# Redesigning a minibinder against a polyketide cyclase

The target is a polyketide cyclase from a Gemmatimonadaceae bacterium.

Target sequence: MTRVEEMISVAVSTQQAMRLLVTTSRFADWVSPDITVTPLTKAPKLSPGDRFRLTLLGGFTLEYLLEAETEREIVFAFTGSWRGEERWSFIADGSDTIIRRRYEVQEGGVLALLAWETVGRVLVIGHFKLELSRFRALVEREPGARAEIEYRPSSPQSAESRSFPIDEG

Starting binder: RRRRRRRLRFETPPEFFSFLFPLAQMSDEELSATFDEFDDEELLDFFGSARKYEPYLFIYIFFFFFYFFLRR

The two are predicted to dock like this:
Amino acid sequence: MTRVEEMISVAVSTQQAMRLLVTTSRFADWVSPDITVTPLTKAPKLSPGDRFRLTLLGGFTLEYLLEAETEREIVFAFTGSWRGEERWSFIADGSDTIIRRRYEVQEGGVLALLAWETVGRVLVIGHFKLELSRFRALVEREPGARAEIEYRPSSPQSAESRSFPIDEG
Amino acid sequence: RRRRRRRLRFETPPEFFSFLFPLAQMSDEELSATFDEFDDEELLDFFGSARKYEPYLFIYIFFFFFYFFLRR
Repeated sequence: MTRVEEMISVAVSTQQAMRLLVTTSRFADWVSPDITVTPLTKAPKLSPGDRFRLTLLGGFTLEYLLEAETEREIVFAFTGSWRGEERWSFIADGSDTIIRRRYEVQEGGVLALLAWETVGRVLVIGHFKLELSRFRALVEREPGARAEIEYRPSSPQSAESRSFPIDEG
Repeated sequence: RRRRRRRLRFETPPEFFSFLFPLAQMSDEELSATFDEFDDEELLDFFGSARKYEPYLFIYIFFFFFYFFLRR
């Protein structure tokens, strides 16, 4: 029901930004240190069907499932203390990328939804601000980020042949 | 000369929740704008306080719920 959205611009391609998001070994470098992320897969990168667990303040836990990955979106479904969806959209802006991070709580018990509407959404919005800032710093520092931008010639696929949808969901 | 950083470290549960209560009344858009005023270090201090006073969280949720519901 309640939906939180935060956006940030990053000076890398959509491919570079998406690659960082699914790299489990780098979670600790940008996720807030008061959140514990436990991968439930041994793969170095998440793929559709992979899971990980978040342990939050107040004893709340969420299990995330990577539900879908397209060329411009990564969608997580989460369950546990509440249920919902976290959607990352990667919108090309010239050589930069606009990242849109959306978080939607769809279902939960009465106590969990009360906690969400009072304290939870405040903390989530704050965490998103911190995490997107750290994500930007990390992805723009990655080896090869600038080289990939400079090497990327005008695509043989012209701009008119490439659709520009914000998301496919 | 450095600007003095806005301090988001709280010494007591009432002090922390007195800061948090007005935020819980804001729209998501207002919250986003409010958090834009803080740098990463200030946000980390805020979350440190939230962790520190976590045991009081459910008491504060009941208080906020009654206050919000009754003031309508």

Every structure here, and every gain, loss or tie in binding, is a computed estimate rather than a measurement.

Candidate 1. The first swap was Leu43→Gln, in the binder's third helix, where leucine lay against the target's Lys129 and Leu130. Predicted affinity held. Glutamine still touched Leu130 and hydrogen-bonded to its backbone, while binder Asp40 lost a hydrogen bond to target Ser133. These changes may have offset each other, and the starting design remained the running best.

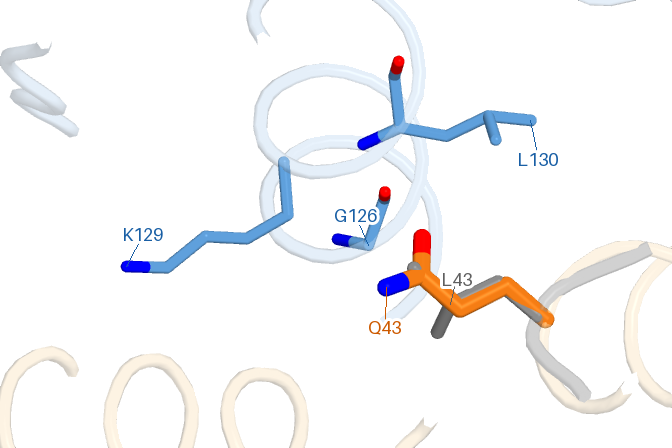
Leu43→Gln beside target Gly126, Lys129 and Leu130, with the old side chain gray, the new one orange and target residues blue. Throughout, dashed lines are the polar contacts of just the one model drawn; only those that persist from model to model count as bonds in the text.

Candidate 2. Leu43→Trp put a large ring at the same spot by the target's Lys129 and Leu130. This variant was predicted to bind much like the running best. Tryptophan kept both contacts and reached target Gly126, but binder Asp40 and Leu44 lost some of theirs. Position 43 seemed to accept quite different side chains without favoring any, and leucine stayed.

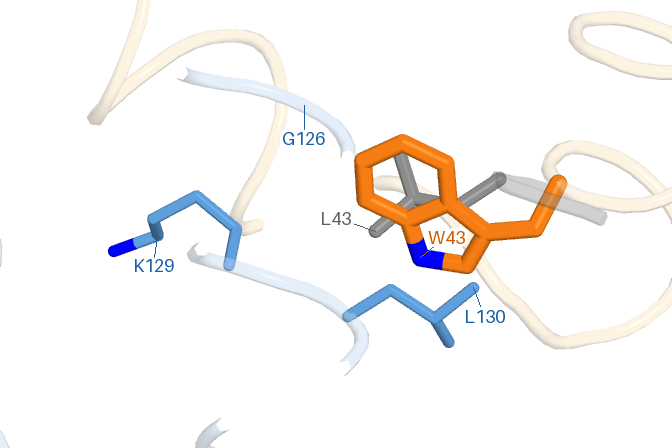
Leu43→Trp with target Gly126, Lys129 and Leu130.

Candidate 3. Ala50→Gln, Glu54→Met and Ile61→Val came together in the third helix. Ala50 had grazed target Leu57 and Leu123, Glu54 had touched target Leu57 and hydrogen-bonded to the backbone of Gly58 and Gly59, and Ile61 had rested on target Leu114, Ala115 and Val119. Modelled binding went down, and the set was dropped. Gln50 gained a hydrogen bond to target His127, but methionine could not keep the backbone bonds, and the shorter Val61 reached only Ala115. Those losses may have outweighed the gain, though no single swap could be blamed.

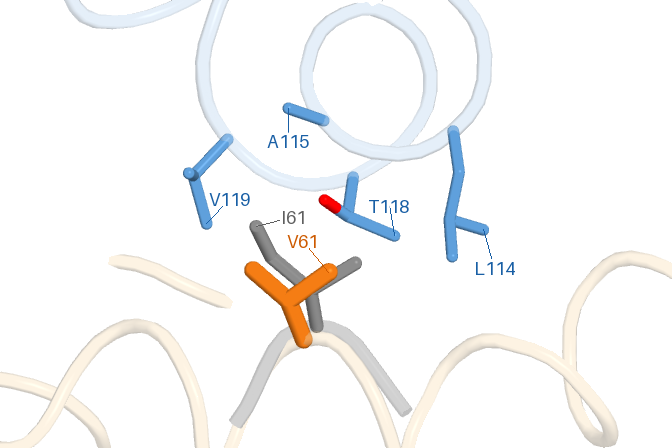
Ile61→Val with target Leu114, Ala115, Thr118 and Val119.

Candidate 4. Glu54→Ile, on its own, replaced the glutamate that bonded to the backbone of target Gly58 and Gly59. Relative to the running best, the predicted interaction was neither stronger nor weaker. Isoleucine gave up those bonds and leaned on target Leu123 instead. The bonds were apparently replaceable, which made their loss a less convincing explanation for candidate 3. Glutamate was retained.

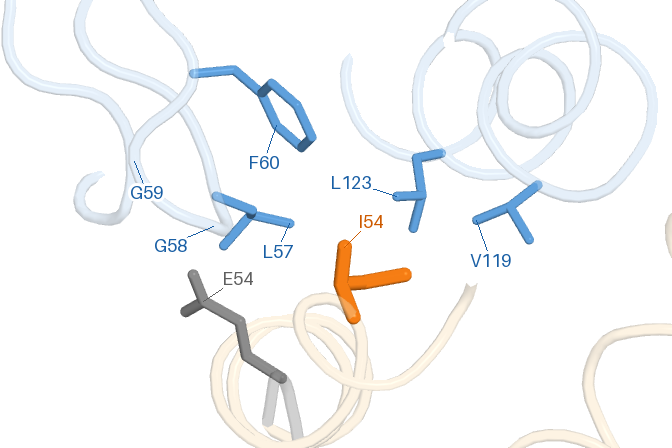
Glu54→Ile with target Leu57, Gly58, Gly59 and Leu123.

Candidate 5. This one combined Met26→Leu, Leu31→Val and Leu44→Asp. Met26, in a binder loop, had a backbone hydrogen bond to target Arg121. Leu31, in the second helix, touched target Val122 and Ile125, and Leu44, in the third, touched target Pro33 and Leu130. No effect on affinity was expected. The backbone bond survived, Val31 kept both partners, and Asp44 traded its nonpolar contacts for a salt bridge to target Arg134. Each contact seemed to be preserved or compensated, and none of the swaps was carried forward.

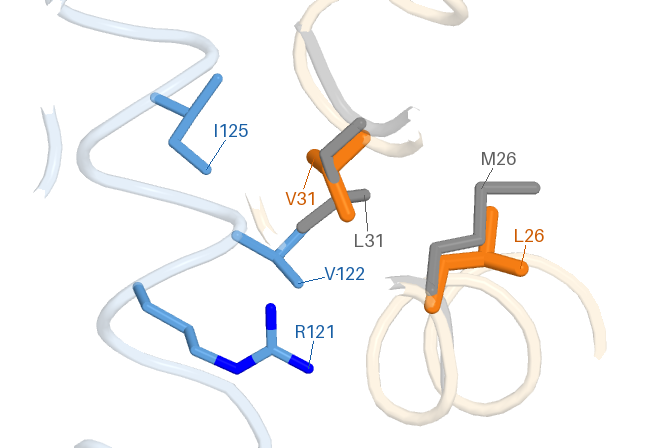
Leu31→Val and Met26→Leu with target Arg121, Val122 and Ile125.

Candidate 6. Arg51→Val changed a third-helix residue that lay against the target's Asp34 and Leu57. Predicted affinity increased, and this became the running best. Valine kept only the Leu57 contact, and further along the helix, binder Tyr60 gained a hydrogen bond to the backbone of target Thr118. Arginine had formed no salt bridge with Asp34, so a compact nonpolar group may have suited the neighboring leucine better than a long, charged one.

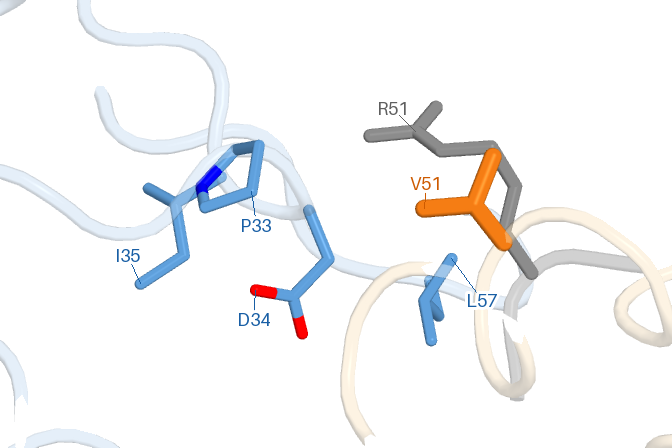
Arg51→Val with target Pro33, Asp34, Ile35 and Leu57.

Candidate 7. Glu54→Arg, Leu57→Ile and Ile61→Arg altered successive turns of the binder's third helix. In the running best, Glu54 met target Leu57 and Gly58, the binder's own Leu57 touched target Leu57 and Val119, and Ile61 sat on target Leu114 and Ala115. The variant was a weaker predicted binder and was set aside. Arg54 only brushed Gly58, Ile57 kept just Val119, and Arg61 shifted to target Phe60. Bringing positive charges to a largely nonpolar surface was a plausible cost. Both weaker candidates so far had replaced Ile61, but never by itself.

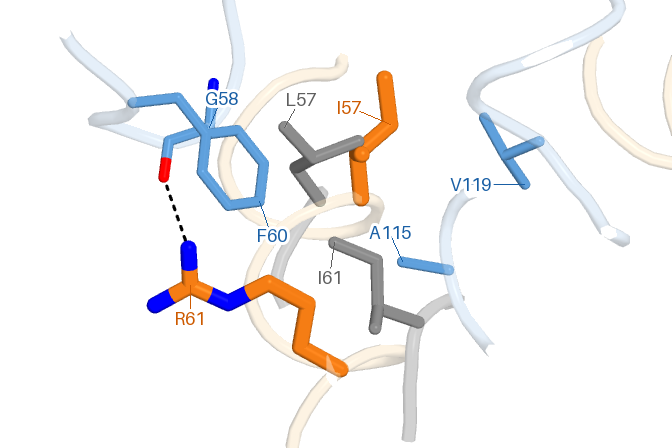
Ile61→Arg and Leu57→Ile near target Gly58, Phe60, Ala115 and Val119, with the old binder laid onto the new pose.

Candidate 8. Ala24→Phe, Ser27→Trp and Asp28→Val spanned the turn between the binder's first two helices. Ala24 touched target Thr118 and bonded to Arg121 through its backbone, Ser27 barely reached Arg121, and Asp28 formed a salt bridge with it while touching target Ile125. Computed binding fell far below the running best, and the swaps were discarded. The variant could not be placed reliably on the target, so its contacts were unknown. Two large rings in place of small residues may have crowded the turn, but that was only a guess.

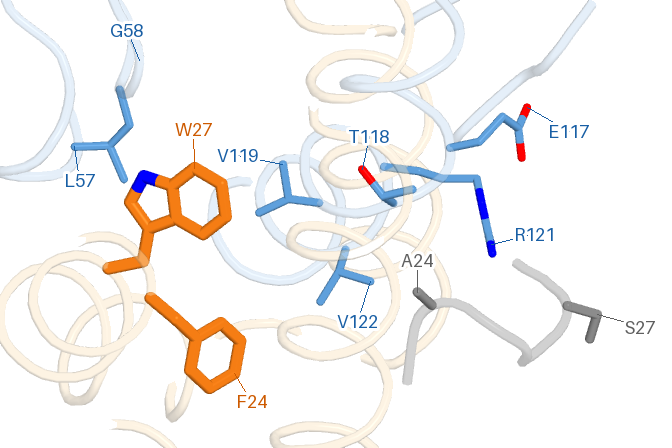
Ser27→Trp and Ala24→Phe near target Thr118, Arg121 and Val122, with the variant laid onto the earlier design's pose.

Candidate 9. Next came Asp28→Asn, Phe35→Leu and Phe46→Leu. Asp28 paired with target Arg121, Phe35 in the second helix covered target Val122, Ile125, Gly126 and Lys129, and Phe46 in the third touched target Leu123. The set left the modelled interaction about as strong as before and was not kept. Asn28 hydrogen-bonded to Arg121 and to the backbone of target Arg3, Leu35 retained Ile125 and Lys129, and Leu46 had no lasting contact. New hydrogen bonds may have made up for the reduced packing.

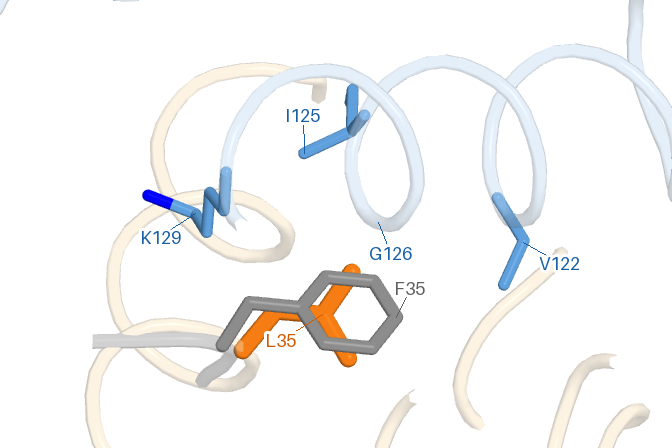
Phe35→Leu with target Val122, Ile125, Gly126 and Lys129.

Candidate 10. Asp28→Thr was tried alone, at the binder residue that formed the salt bridge with target Arg121. The expected effect on affinity was negligible, so the running best stood. Threonine lost the bridge but packed against target Val4 and Ile125, suggesting that a small neutral residue could stand in for the charge. Binder Tyr60 also lost its bond to target Thr118, as it had in candidate 9, so that bond did not look essential.

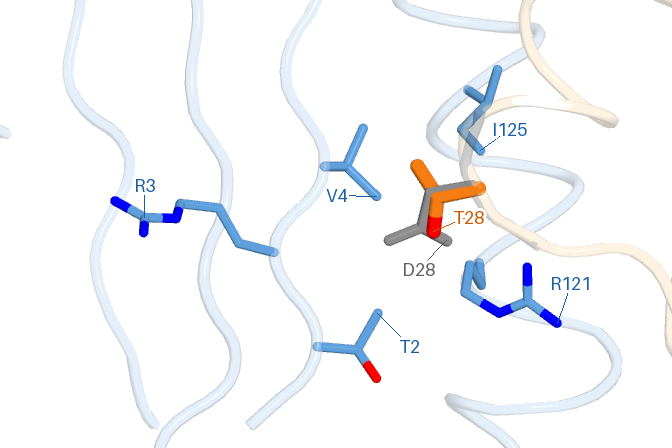
Asp28→Thr with target Arg3, Val4, Arg121 and Ile125.

Candidate 11. Phe35→Ile replaced the binder ring that spanned target Val122, Ile125, Gly126 and Lys129. Predicted affinity decreased, and phenylalanine stayed. Isoleucine lost Val122, and binder Asp28 slipped off Ile125. Leucine had also lost Val122 in candidate 9 with no net penalty, so the contacts explained little. Isoleucine branches right beside the backbone, which may have fitted this helical position less well.

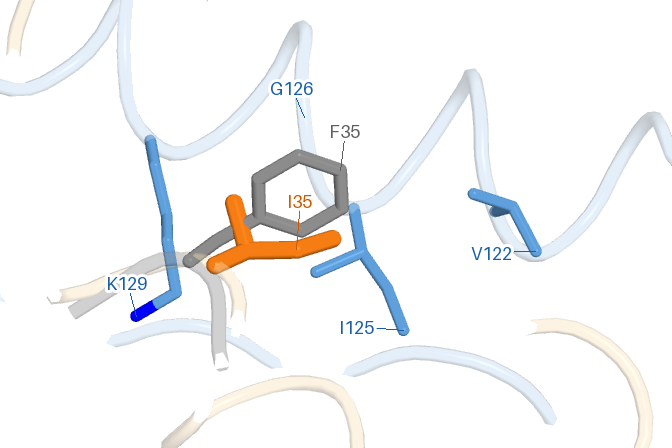
Phe35→Ile with target Val122, Ile125, Gly126 and Lys129.

Candidate 12. Phe47→Leu shrank a third-helix residue that touched the target's Asp34, Leu123, Gly126, His127 and Leu130. In predicted binding, this variant was on a par with the running best. Leucine kept every partner except Asp34, and binder Ala50 settled against Leu123. A sizeable nonpolar side chain seemed enough here, with or without a ring. The swap was not adopted.

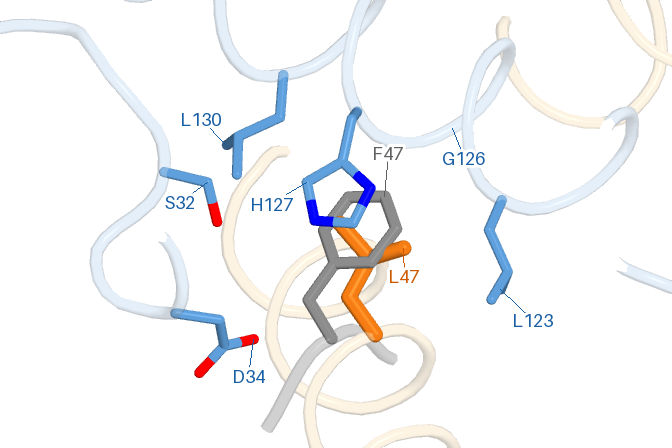
Phe47→Leu with target Asp34, Leu123, Gly126, His127 and Leu130.

Candidate 13. Leu31→Phe enlarged the second-helix residue resting on target Val122 and Ile125. Modelled binding dropped sharply against the running best, and leucine stayed. The ring kept both partners and added target Arg121, while binder Asp28 lost Ile125 and Tyr60 lost its bond to target Thr118. Those changes hardly accounted for so large a fall. Since the smaller valine had been tolerated within candidate 5, the ring may have been too bulky for the site.

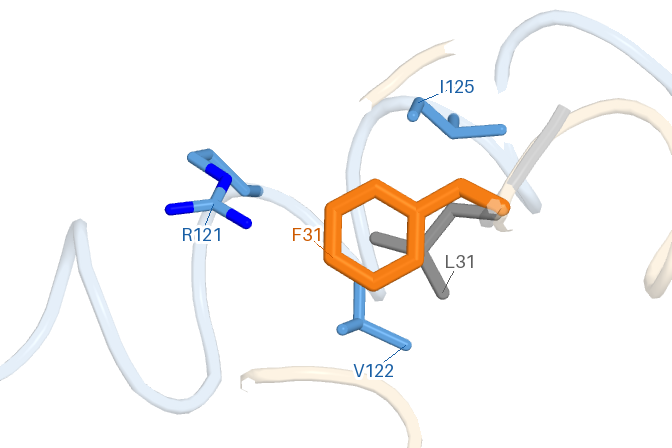
Leu31→Phe with target Arg121, Val122 and Ile125.

Candidate 14. Pro14→Ala, Asp28→Thr and Phe35→Leu were made together. Pro14, in the binder's first helix, had no regular contact with the target, Asp28 met target Arg121 and Ile125, and Phe35 touched target Val122, Ile125, Gly126 and Lys129. The set made the predicted interaction stronger and became the running best. Ala14 made no steady contact either. Thr28 touched target Val4 and hydrogen-bonded to Arg121, Leu35 lay on Ile125 and Lys129, and binder Ser32 gained a backbone bond to Lys129. The second helix may have seated better, or alanine may have steadied the first. Threonine alone had been neutral and the other swaps were never isolated, so the credit belonged to the combination.

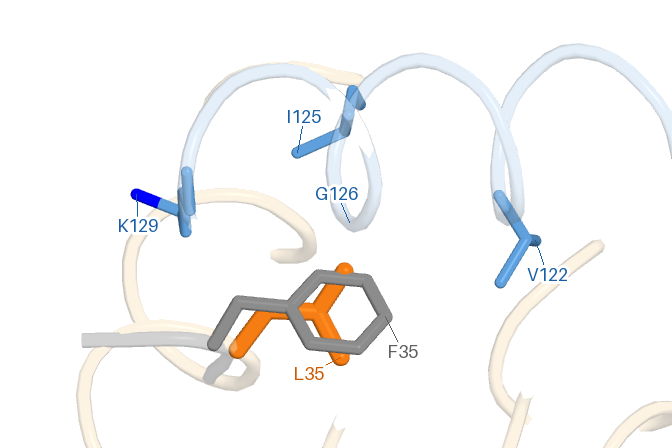
Phe35→Leu with target Val122, Ile125, Gly126 and Lys129.

Candidate 15. Phe58→Tyr added a hydroxyl to a third-helix ring that packed against target Phe60 and Leu111. No real effect on affinity was predicted, and the swap was left out. Tyrosine kept both contacts and hydrogen-bonded to the backbone of target Gly58. The new bond may only have repaid the cost of taking the hydroxyl out of water.

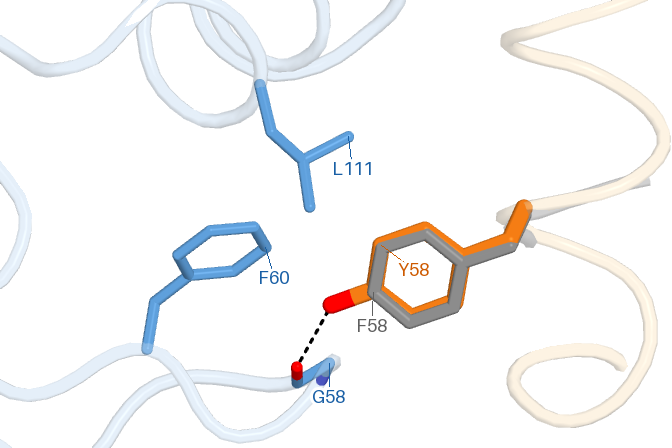
Phe58→Tyr with target Gly58, Phe60 and Leu111.

Candidate 16. Arg71→Phe changed a residue near the binder's C-terminus that had no steady contact with the target. Predicted affinity stayed level. Phenylalanine found no partner either, probably because this position lay too far from the interface, and arginine remained.

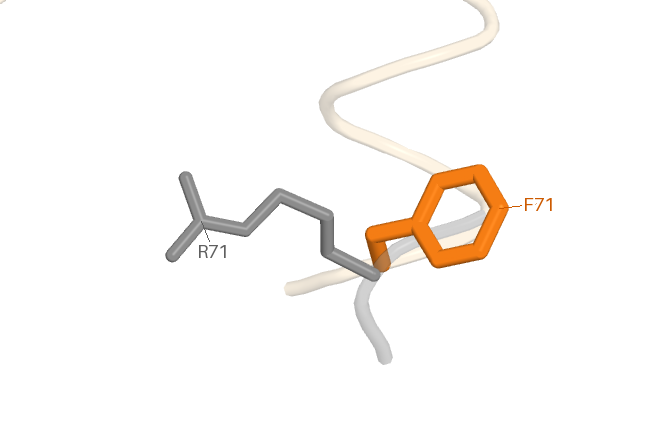
Arg71→Phe, with no target residue close enough to be drawn.

The overall best was candidate 14, which carried Pro14→Ala, Asp28→Thr, Phe35→Leu and the earlier Arg51→Val. It was predicted to bind far better than the starting design, with a confidently modelled interface.

Final binder: RRRRRRRLRFETPAEFFSFLFPLAQMSTEELSATLDEFDDEELLDFFGSAVKYEPYLFIYIFFFFFYFFLRR

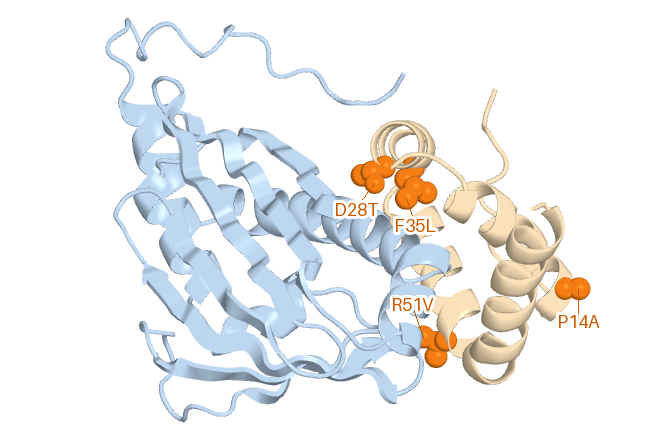
The whole final complex, with the target pale blue, the binder pale orange and the side chains that differ from the start as orange spheres.

For this target, the predictions favor a broad nonpolar face laid along the helical stretch from Leu111 to Leu130. Binder Leu20, Leu23, Leu31 and Leu35 covered the region from target Val119 to Lys129, while Leu43, Leu44, Phe46 and Phe47 gathered around target Leu123 and Leu130. Binder Leu57, Phe58, Ile61, Phe64 and Phe65 extended the face toward target Leu111, Leu114 and Thr118. Polar contacts lined the edge: target Arg121 bonded to binder Thr28 and the backbone of Ala24 and Met26, and target Lys129 to binder Ser32 and Asp36. Several of these binder positions were never varied, so their roles rest on the model alone.

The clearest predicted preference is for valine over arginine at binder position 51, beside target Leu57. The predictions also favor a modest aliphatic residue at 31, a sizeable nonpolar one at 47, an aromatic at 58, and Thr28 with Leu35 when accompanied by Ala14. Position 43 is permissive, and 54 accepts glutamate or isoleucine. They argue against phenylalanine at 31 and isoleucine at 35. Less certainly, since the swaps came in groups, they also argue against large rings at 24 and 27, arginines at 54 and 61, and shortening Ile61.